# Mutating a minibinder against a bacterial HNH nuclease domain protein

The target was a bacterial HNH nuclease domain-containing protein, possibly a single domain of it.

Target sequence: MAFSEETIQQVWEKATPVAGNDPAVWRQDQCKAWIGRRFYGNRNSEYGWEIDHIVPVSKGGTDNLSNLRPLQWDNNASRQNDRLVCKITASGTHNTEK

Starting sequence of the 80-residue helical minibinder: MKLEEASQEFMSLYSKAYESAKNDKDLYKKAFDAAYEVAKKYNPEKAEEFRKRLEERIDEALEKGLLFDILLRIVEDVLK

The target's site was mostly loops. It offered nonpolar surface at Val25, Trp26, Trp34, Phe39 and Tyr47, charges at Asp22, Arg38 and Glu46, and polar groups at Asn42, Asn44, Ser45, Thr93 and His94.

All structures and binding effects here were computed, not measured. Each variant was made from, and compared with, the best binder so far, called the working design.

## S7H + K64T

Binder Ser7 rested against target Thr93, while Lys64 touched target Asn44 and made a backbone hydrogen bond to Asn42. The predicted verdict on S7H + K64T was greatly reduced binding. No reliable pose emerged, so contacts could not explain the loss.

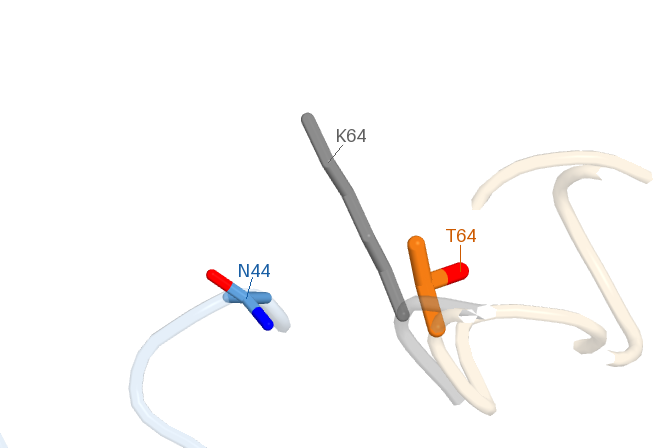
K64T beside target Asn44, overlaid on the earlier pose, with the old side chain gray, the new one orange and the target blue. These views use one predicted model apiece and draw its polar contacts as dashes; only those that persist from model to model count as bonds in the text.

## E19D + E76L

Binder Glu19 lay against the like-charged target Asp22, and Glu76 hydrogen-bonded to target His94. The computed expectation was that E19D + E76L weakened binding severely. The binder could not be placed confidently. Leucine cannot keep that hydrogen bond, but neither mutation was isolated.

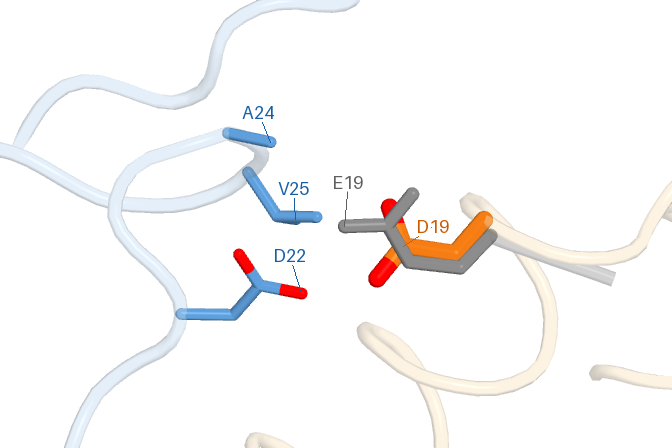
E19D near target Asp22, Ala24 and Val25.

## Q8M + Y18D + F68I + D69K

Binder Gln8 grazed target Thr93, Tyr18 covered target Val25 and Arg38, Phe68 met target Trp26, Phe39 and Tyr47, and Asp69 hydrogen-bonded to target Ser45. When these mutations were introduced, the modelled complex was far weaker. Its pose was uncertain, though removing two aromatic rings plausibly cost packing.

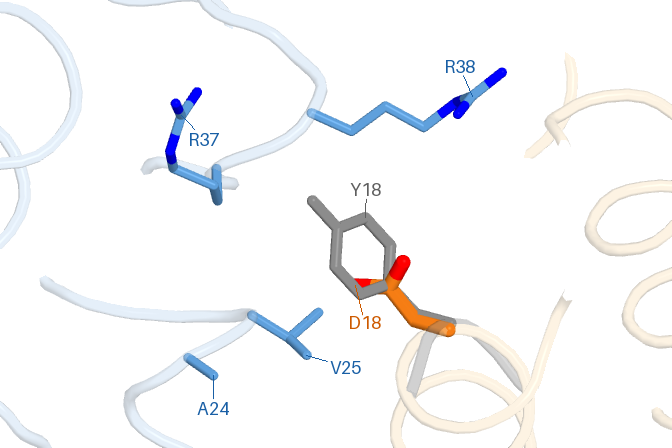
Y18D overlaid on the earlier pose, near target Ala24, Val25, Arg37 and Arg38.

## Q8W + E9L

In the binder's first helix, Gln8 scarcely reached target Thr93, and Glu9 had no steady partner. Once this variant was considered, binding was expected to increase. Trp8 lay against target Trp34, Gly92 and Thr93, while Leu9 made no lasting contact, suggesting that the broad indole ring supplied the gain. Both mutations entered the working design.

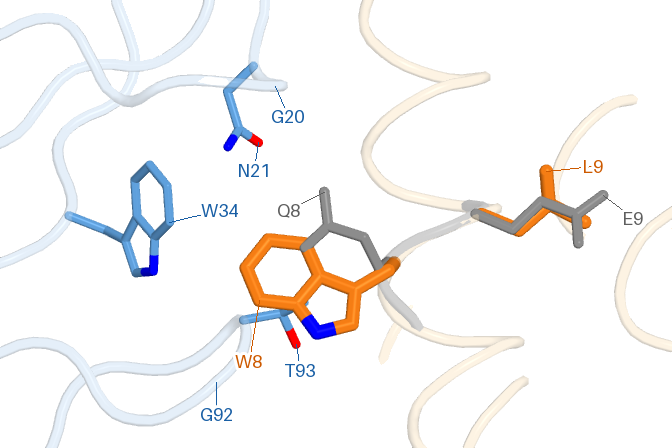
Q8W + E9L with target Gly20, Asn21, Trp34, Gly92 and Thr93.

## Y28D + L79V

Tyr28, in the binder's second helix, hydrogen-bonded to target Arg38, and Leu79 lay off the interface. The computed verdict on Y28D + L79V was improved binding. Asp28 formed a salt bridge with that arginine, a possible but unisolated cause, while Val79 stayed clear. Both were carried forward.

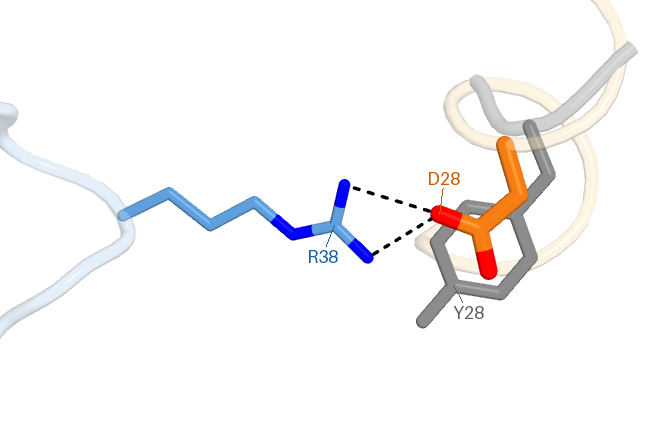
Y28D beside target Arg38.

## K29R + I70V

Neither Lys29 nor Ile70 of the binder steadily touched the target. The prediction was that K29R + I70V left binding about unchanged. These conservative replacements also found no partners and were not kept.

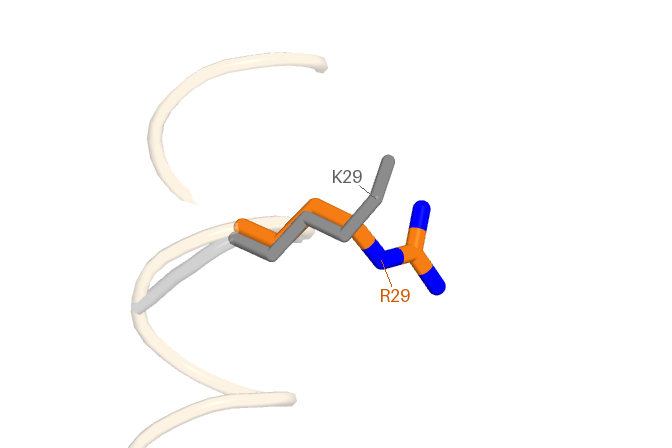
K29R, with no target residue close enough to draw.

## W8D + D24Q

Binder Trp8 covered target Trp34, Gly92 and Thr93, while Asp24 now only brushed target Arg38. With W8D + D24Q introduced, the predicted complex was weaker. Gln24 hydrogen-bonded to that arginine, but Asp8 hardly reached target Thr93, and binder Ser7 lost its packing there. Losing the indole probably outweighed the new bond.

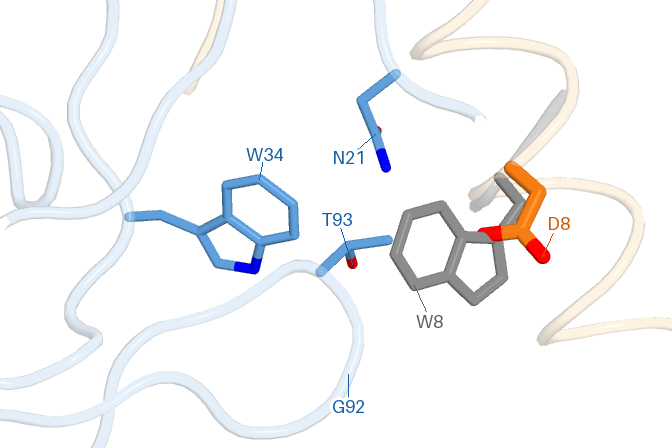
W8D near target Asn21, Trp34, Gly92 and Thr93.

## S7D + W8Q

Binder Ser7 and Trp8 both leaned on target Thr93. For S7D + W8Q, binding was expected to decrease relative to the working design. Asp7 gained a hydrogen bond to that threonine, but Gln8 merely skimmed it, again pointing to the value of tryptophan's packing.

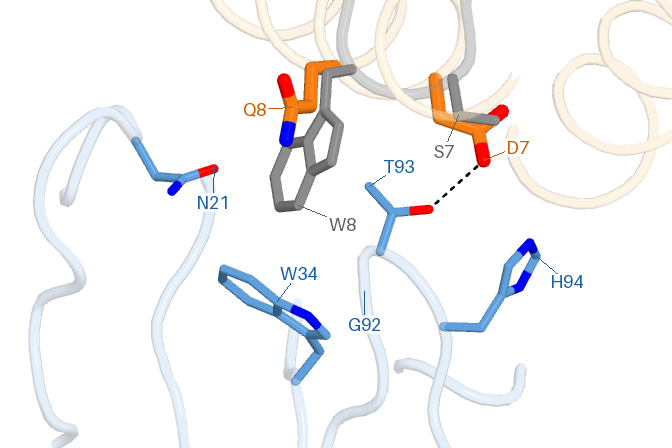
S7D + W8Q with target Asn21, Trp34, Gly92, Thr93 and His94.

## W8R + E19S + D28Y + L66E

Binder Trp8, Glu19 and Asp28 met target Trp34, Asp22 and Arg38, respectively, and Leu66 touched target Asn44 and Ser45. The modelled verdict was sharply reduced binding. Arg8 and Ser19 made only glancing contacts, Tyr28 traded the salt bridge for a hydrogen bond, and Glu66 lost target Ser45. These losses may have added up.

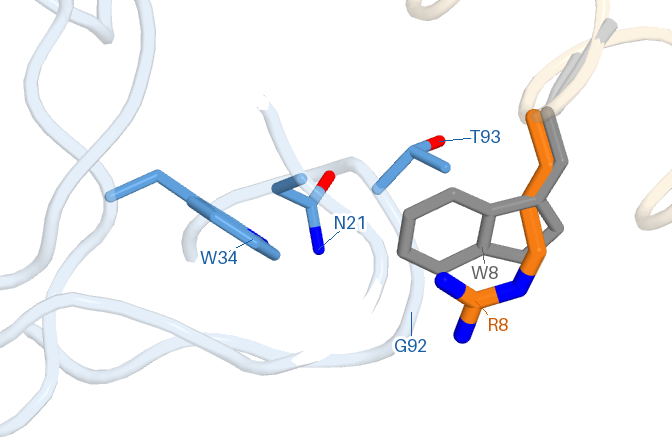
W8R near target Asn21, Trp34, Gly92 and Thr93.

## W8Y + Y18K + L66V + D69E

Binder Trp8 touched target Trp34, Tyr18 spanned target Val25, Arg37 and Arg38, and Leu66 and Asp69 adjoined target Ser45. The forecast was that these mutations weakened binding greatly. Val66 and Glu69 kept their partners. Tyr8 hydrogen-bonded to the target's Gly92 backbone but lost Trp34, and Lys18 retained only target Val25, so diminished aromatic packing seemed the likelier cause.

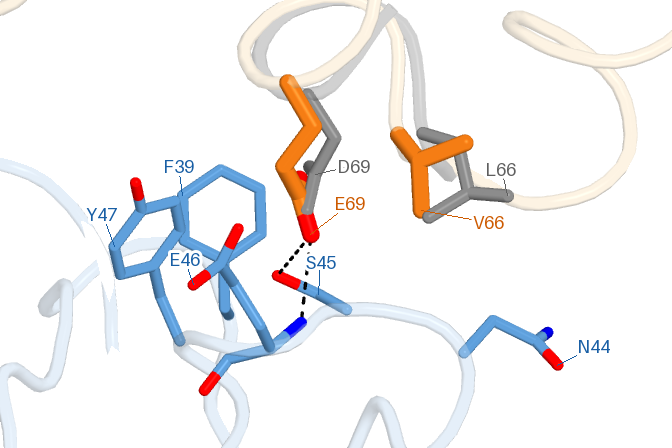
L66V + D69E with target Phe39, Asn44, Ser45, Glu46 and Tyr47.

## Y18M + E19N + G65M + F68H

Binder Tyr18, Glu19, Gly65 and Phe68 contacted target Arg37, Asp22, Asn42 and Phe39, respectively, among others. When all four were replaced, the computed complex was weaker. Met18 lost target Arg37, Asn19 hydrogen-bonded to target Asp22, and Met65 and His68 preserved existing contacts. The missing tyrosine ring may have mattered.

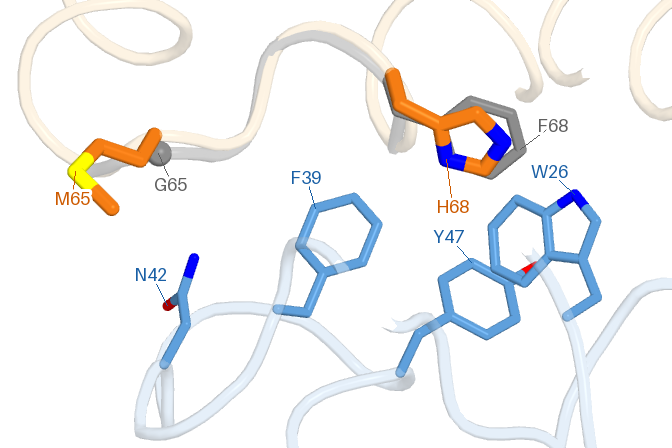
G65M + F68H with target Trp26, Phe39, Asn42 and Tyr47.

## S7N + Y14D + S15W + D69N

Binder Ser7 touched target Thr93, Tyr14 and Ser15 lay against target Val25 and Trp26, and Asp69 hydrogen-bonded to target Ser45 and the Glu46 backbone. Once these mutations were made, binding was expected to fall steeply. No dependable pose resulted. Charge and bulk beside the target's nonpolar patch may have been poorly accommodated.

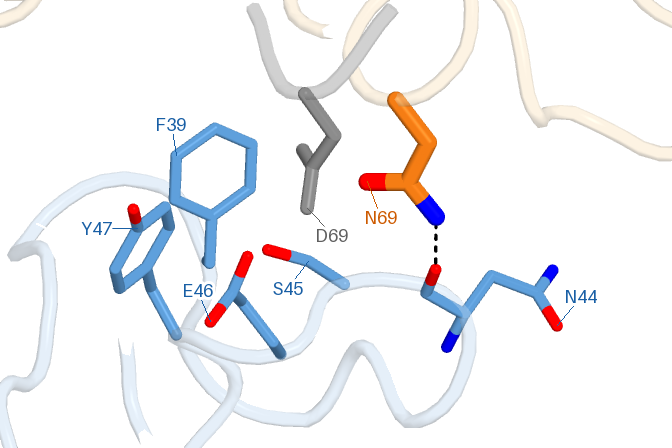
D69N near target Phe39, Asn44, Ser45, Glu46 and Tyr47.

## L66F + F68H

In the binder's fourth helix, Leu66 touched target Asn44 and Ser45, and Phe68 nestled among target Trp26, Phe39 and Tyr47. The predicted verdict was essentially unchanged binding. Phe66 retained only the asparagine, while His68 kept all the aromatic partners, suggesting that another flat ring could serve. Neither was adopted.

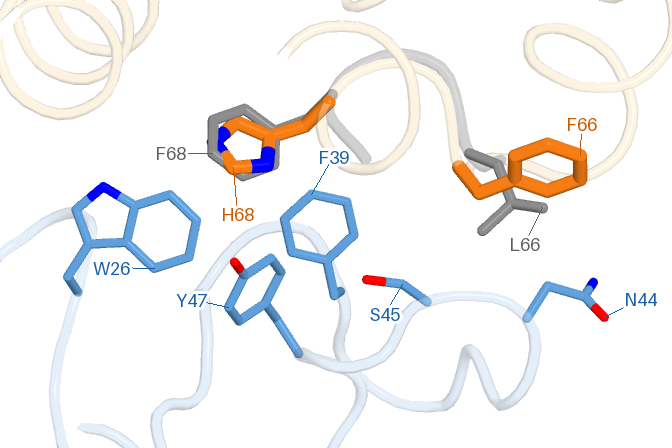
L66F + F68H with target Trp26, Phe39, Asn44, Ser45 and Tyr47.

## Y18R + L66Q

Binder Tyr18 lay across target Val25, Arg37 and Arg38, and Leu66 against target Asn44 and Ser45. The expectation was that Y18R + L66Q weakened binding. Gln66 hydrogen-bonded to the asparagine's backbone but lost the serine. Arg18 kept only the valine, perhaps repelled by the target's arginines.

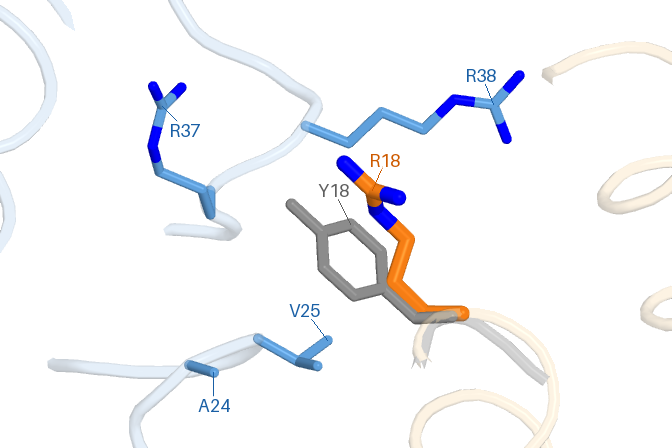
Y18R near target Ala24, Val25, Arg37 and Arg38.

## E19R + K25E + N43A + L66I

Binder Glu19 faced target Asp22, Leu66 touched target Asn44 and Ser45, and Lys25 and Asn43 lacked steady partners. When these mutations were introduced, the modelled complex was tighter. Arg19 formed a salt bridge with target Asp22, Ile66 preserved leucine's contacts, and the other two remained unengaged. Turning repulsion into attraction probably helped, although no variant isolated it. All four joined the working design.

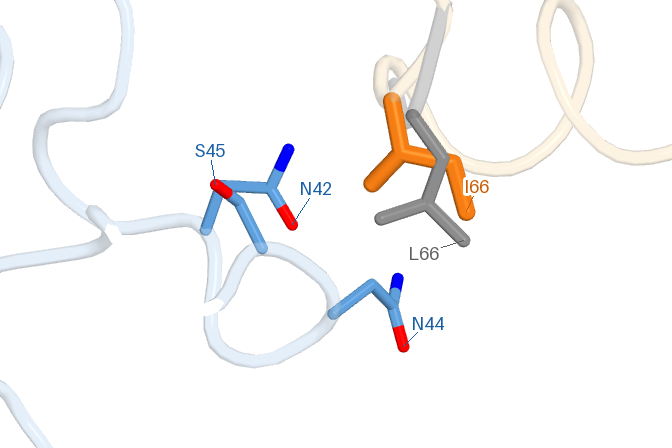
L66I near target Asn42, Asn44 and Ser45.

## S7M + R19Y + F68H + R73I

Binder Ser7 touched target Thr93, Phe68 met the aromatic cluster, and Arg19 and Arg73 paired with target Asp22 and Glu46, respectively. With this variant, binding was expected to drop sharply. His68 kept its contacts and Tyr19 hydrogen-bonded to the aspartate, but both salt bridges vanished and packing on target Thr93 and His94 thinned. The damage may have been cumulative.

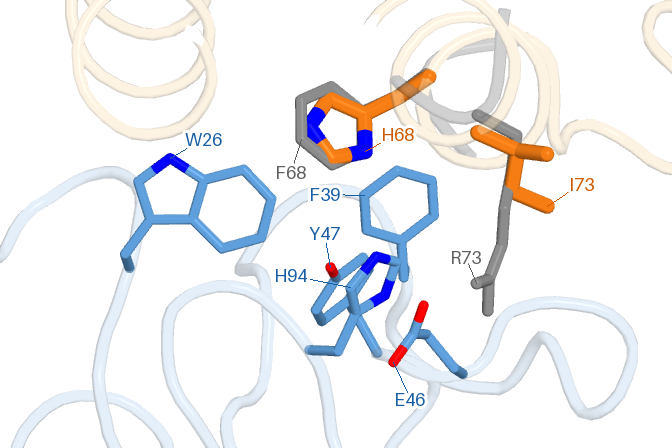
F68H + R73I with target Trp26, Phe39, Glu46, Tyr47 and His94.

## G65A + R73K

Binder loop residue Gly65 made a backbone hydrogen bond to target Asn42, and Arg73 engaged target Glu46 and His94. The computed verdict was roughly unchanged binding. Ala65 kept the bond while Lys73 disengaged, suggesting that the arginine's contacts were dispensable. The working design stood.

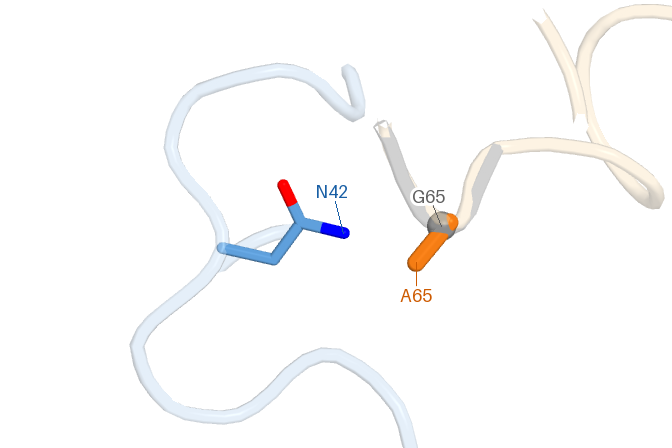
G65A beside target Asn42.

## L27R + K64Y

Binder Leu27 rested on target Arg38, and Lys64 contacted target Asn42 and Asn44. The prediction was that L27R + K64Y left binding about level, and neither was kept. Tyr64 preserved lysine's contacts. Arg27 put positive charge beside target Arg38, which lost its salt bridges to binder Asp24 and Asp28. New packing by binder Arg19 may have compensated, or those bridges contributed little.

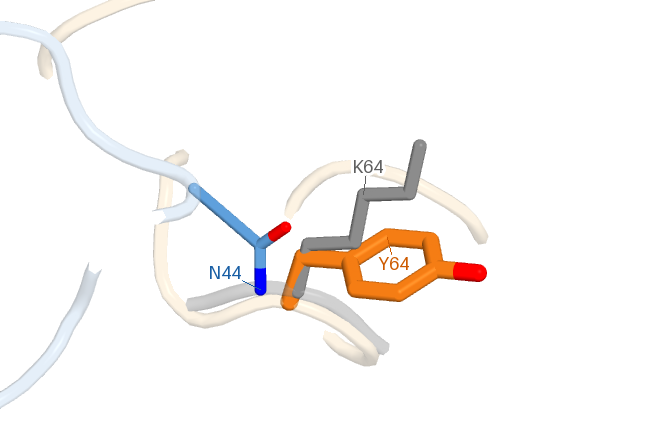
K64Y beside target Asn44.

## K64S + R73Q

Binder Lys64 met target Asn42 and Asn44, and Arg73 paired with target Glu46. When K64S + R73Q was introduced, the predicted complex was about as tight as before. Ser64 made backbone hydrogen bonds to both asparagines and Gln73 lost contact, again implying a dispensable salt bridge. Neither was retained.

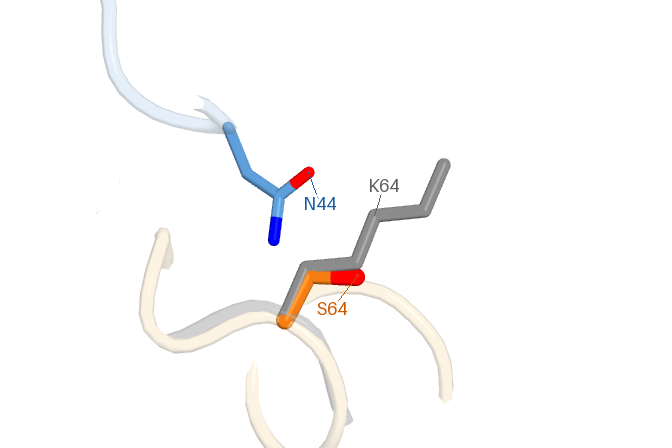
K64S beside target Asn44.

## The final design

The best design combined Q8W + E9L + E19R + K25E + Y28D + N43A + L66I + L79V. It was predicted to bind far better than the start, with a confidently modelled interface.

Final sequence: MKLEEASWLFMSLYSKAYRSAKNDEDLDKKAFDAAYEVAKKYAPEKAEEFRKRLEERIDEALEKGILFDILLRIVEDVVK

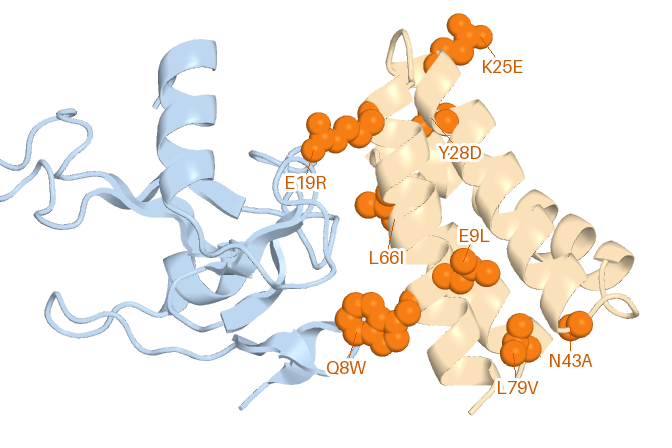
The final complex, with the target pale blue, the binder pale orange and the mutated side chains as orange spheres.

## What this target wants from a binder

The predictions favored aromatic packing from the binder's first helix: tryptophan at position 8 against target Trp34, Gly92 and Thr93, and tyrosine at 18 across target Val25, Arg37 and Arg38. Binder Met11, Tyr14 and Ser15 surrounded target Trp26, and position 68 accepted phenylalanine or, in one pairing, histidine against the aromatic cluster.

They also favored complementary charges, with binder Arg19 facing target Asp22 and binder Asp28 facing target Arg38, though each arrived with other mutations. Binder Asp69 and Glu76 supplied hydrogen bonds to target Ser45 and His94, respectively. Position 66 accepted large nonpolar side chains, 64 and 65 bonded through backbone and allowed some substitution, and 73 did not appear to need arginine.

The predictions argued against replacing binder Trp8 or Tyr18, and for caution at 7, 14, 15, 69 and 76. Every variant altering these positions had weaker predicted binding, although none changed one alone.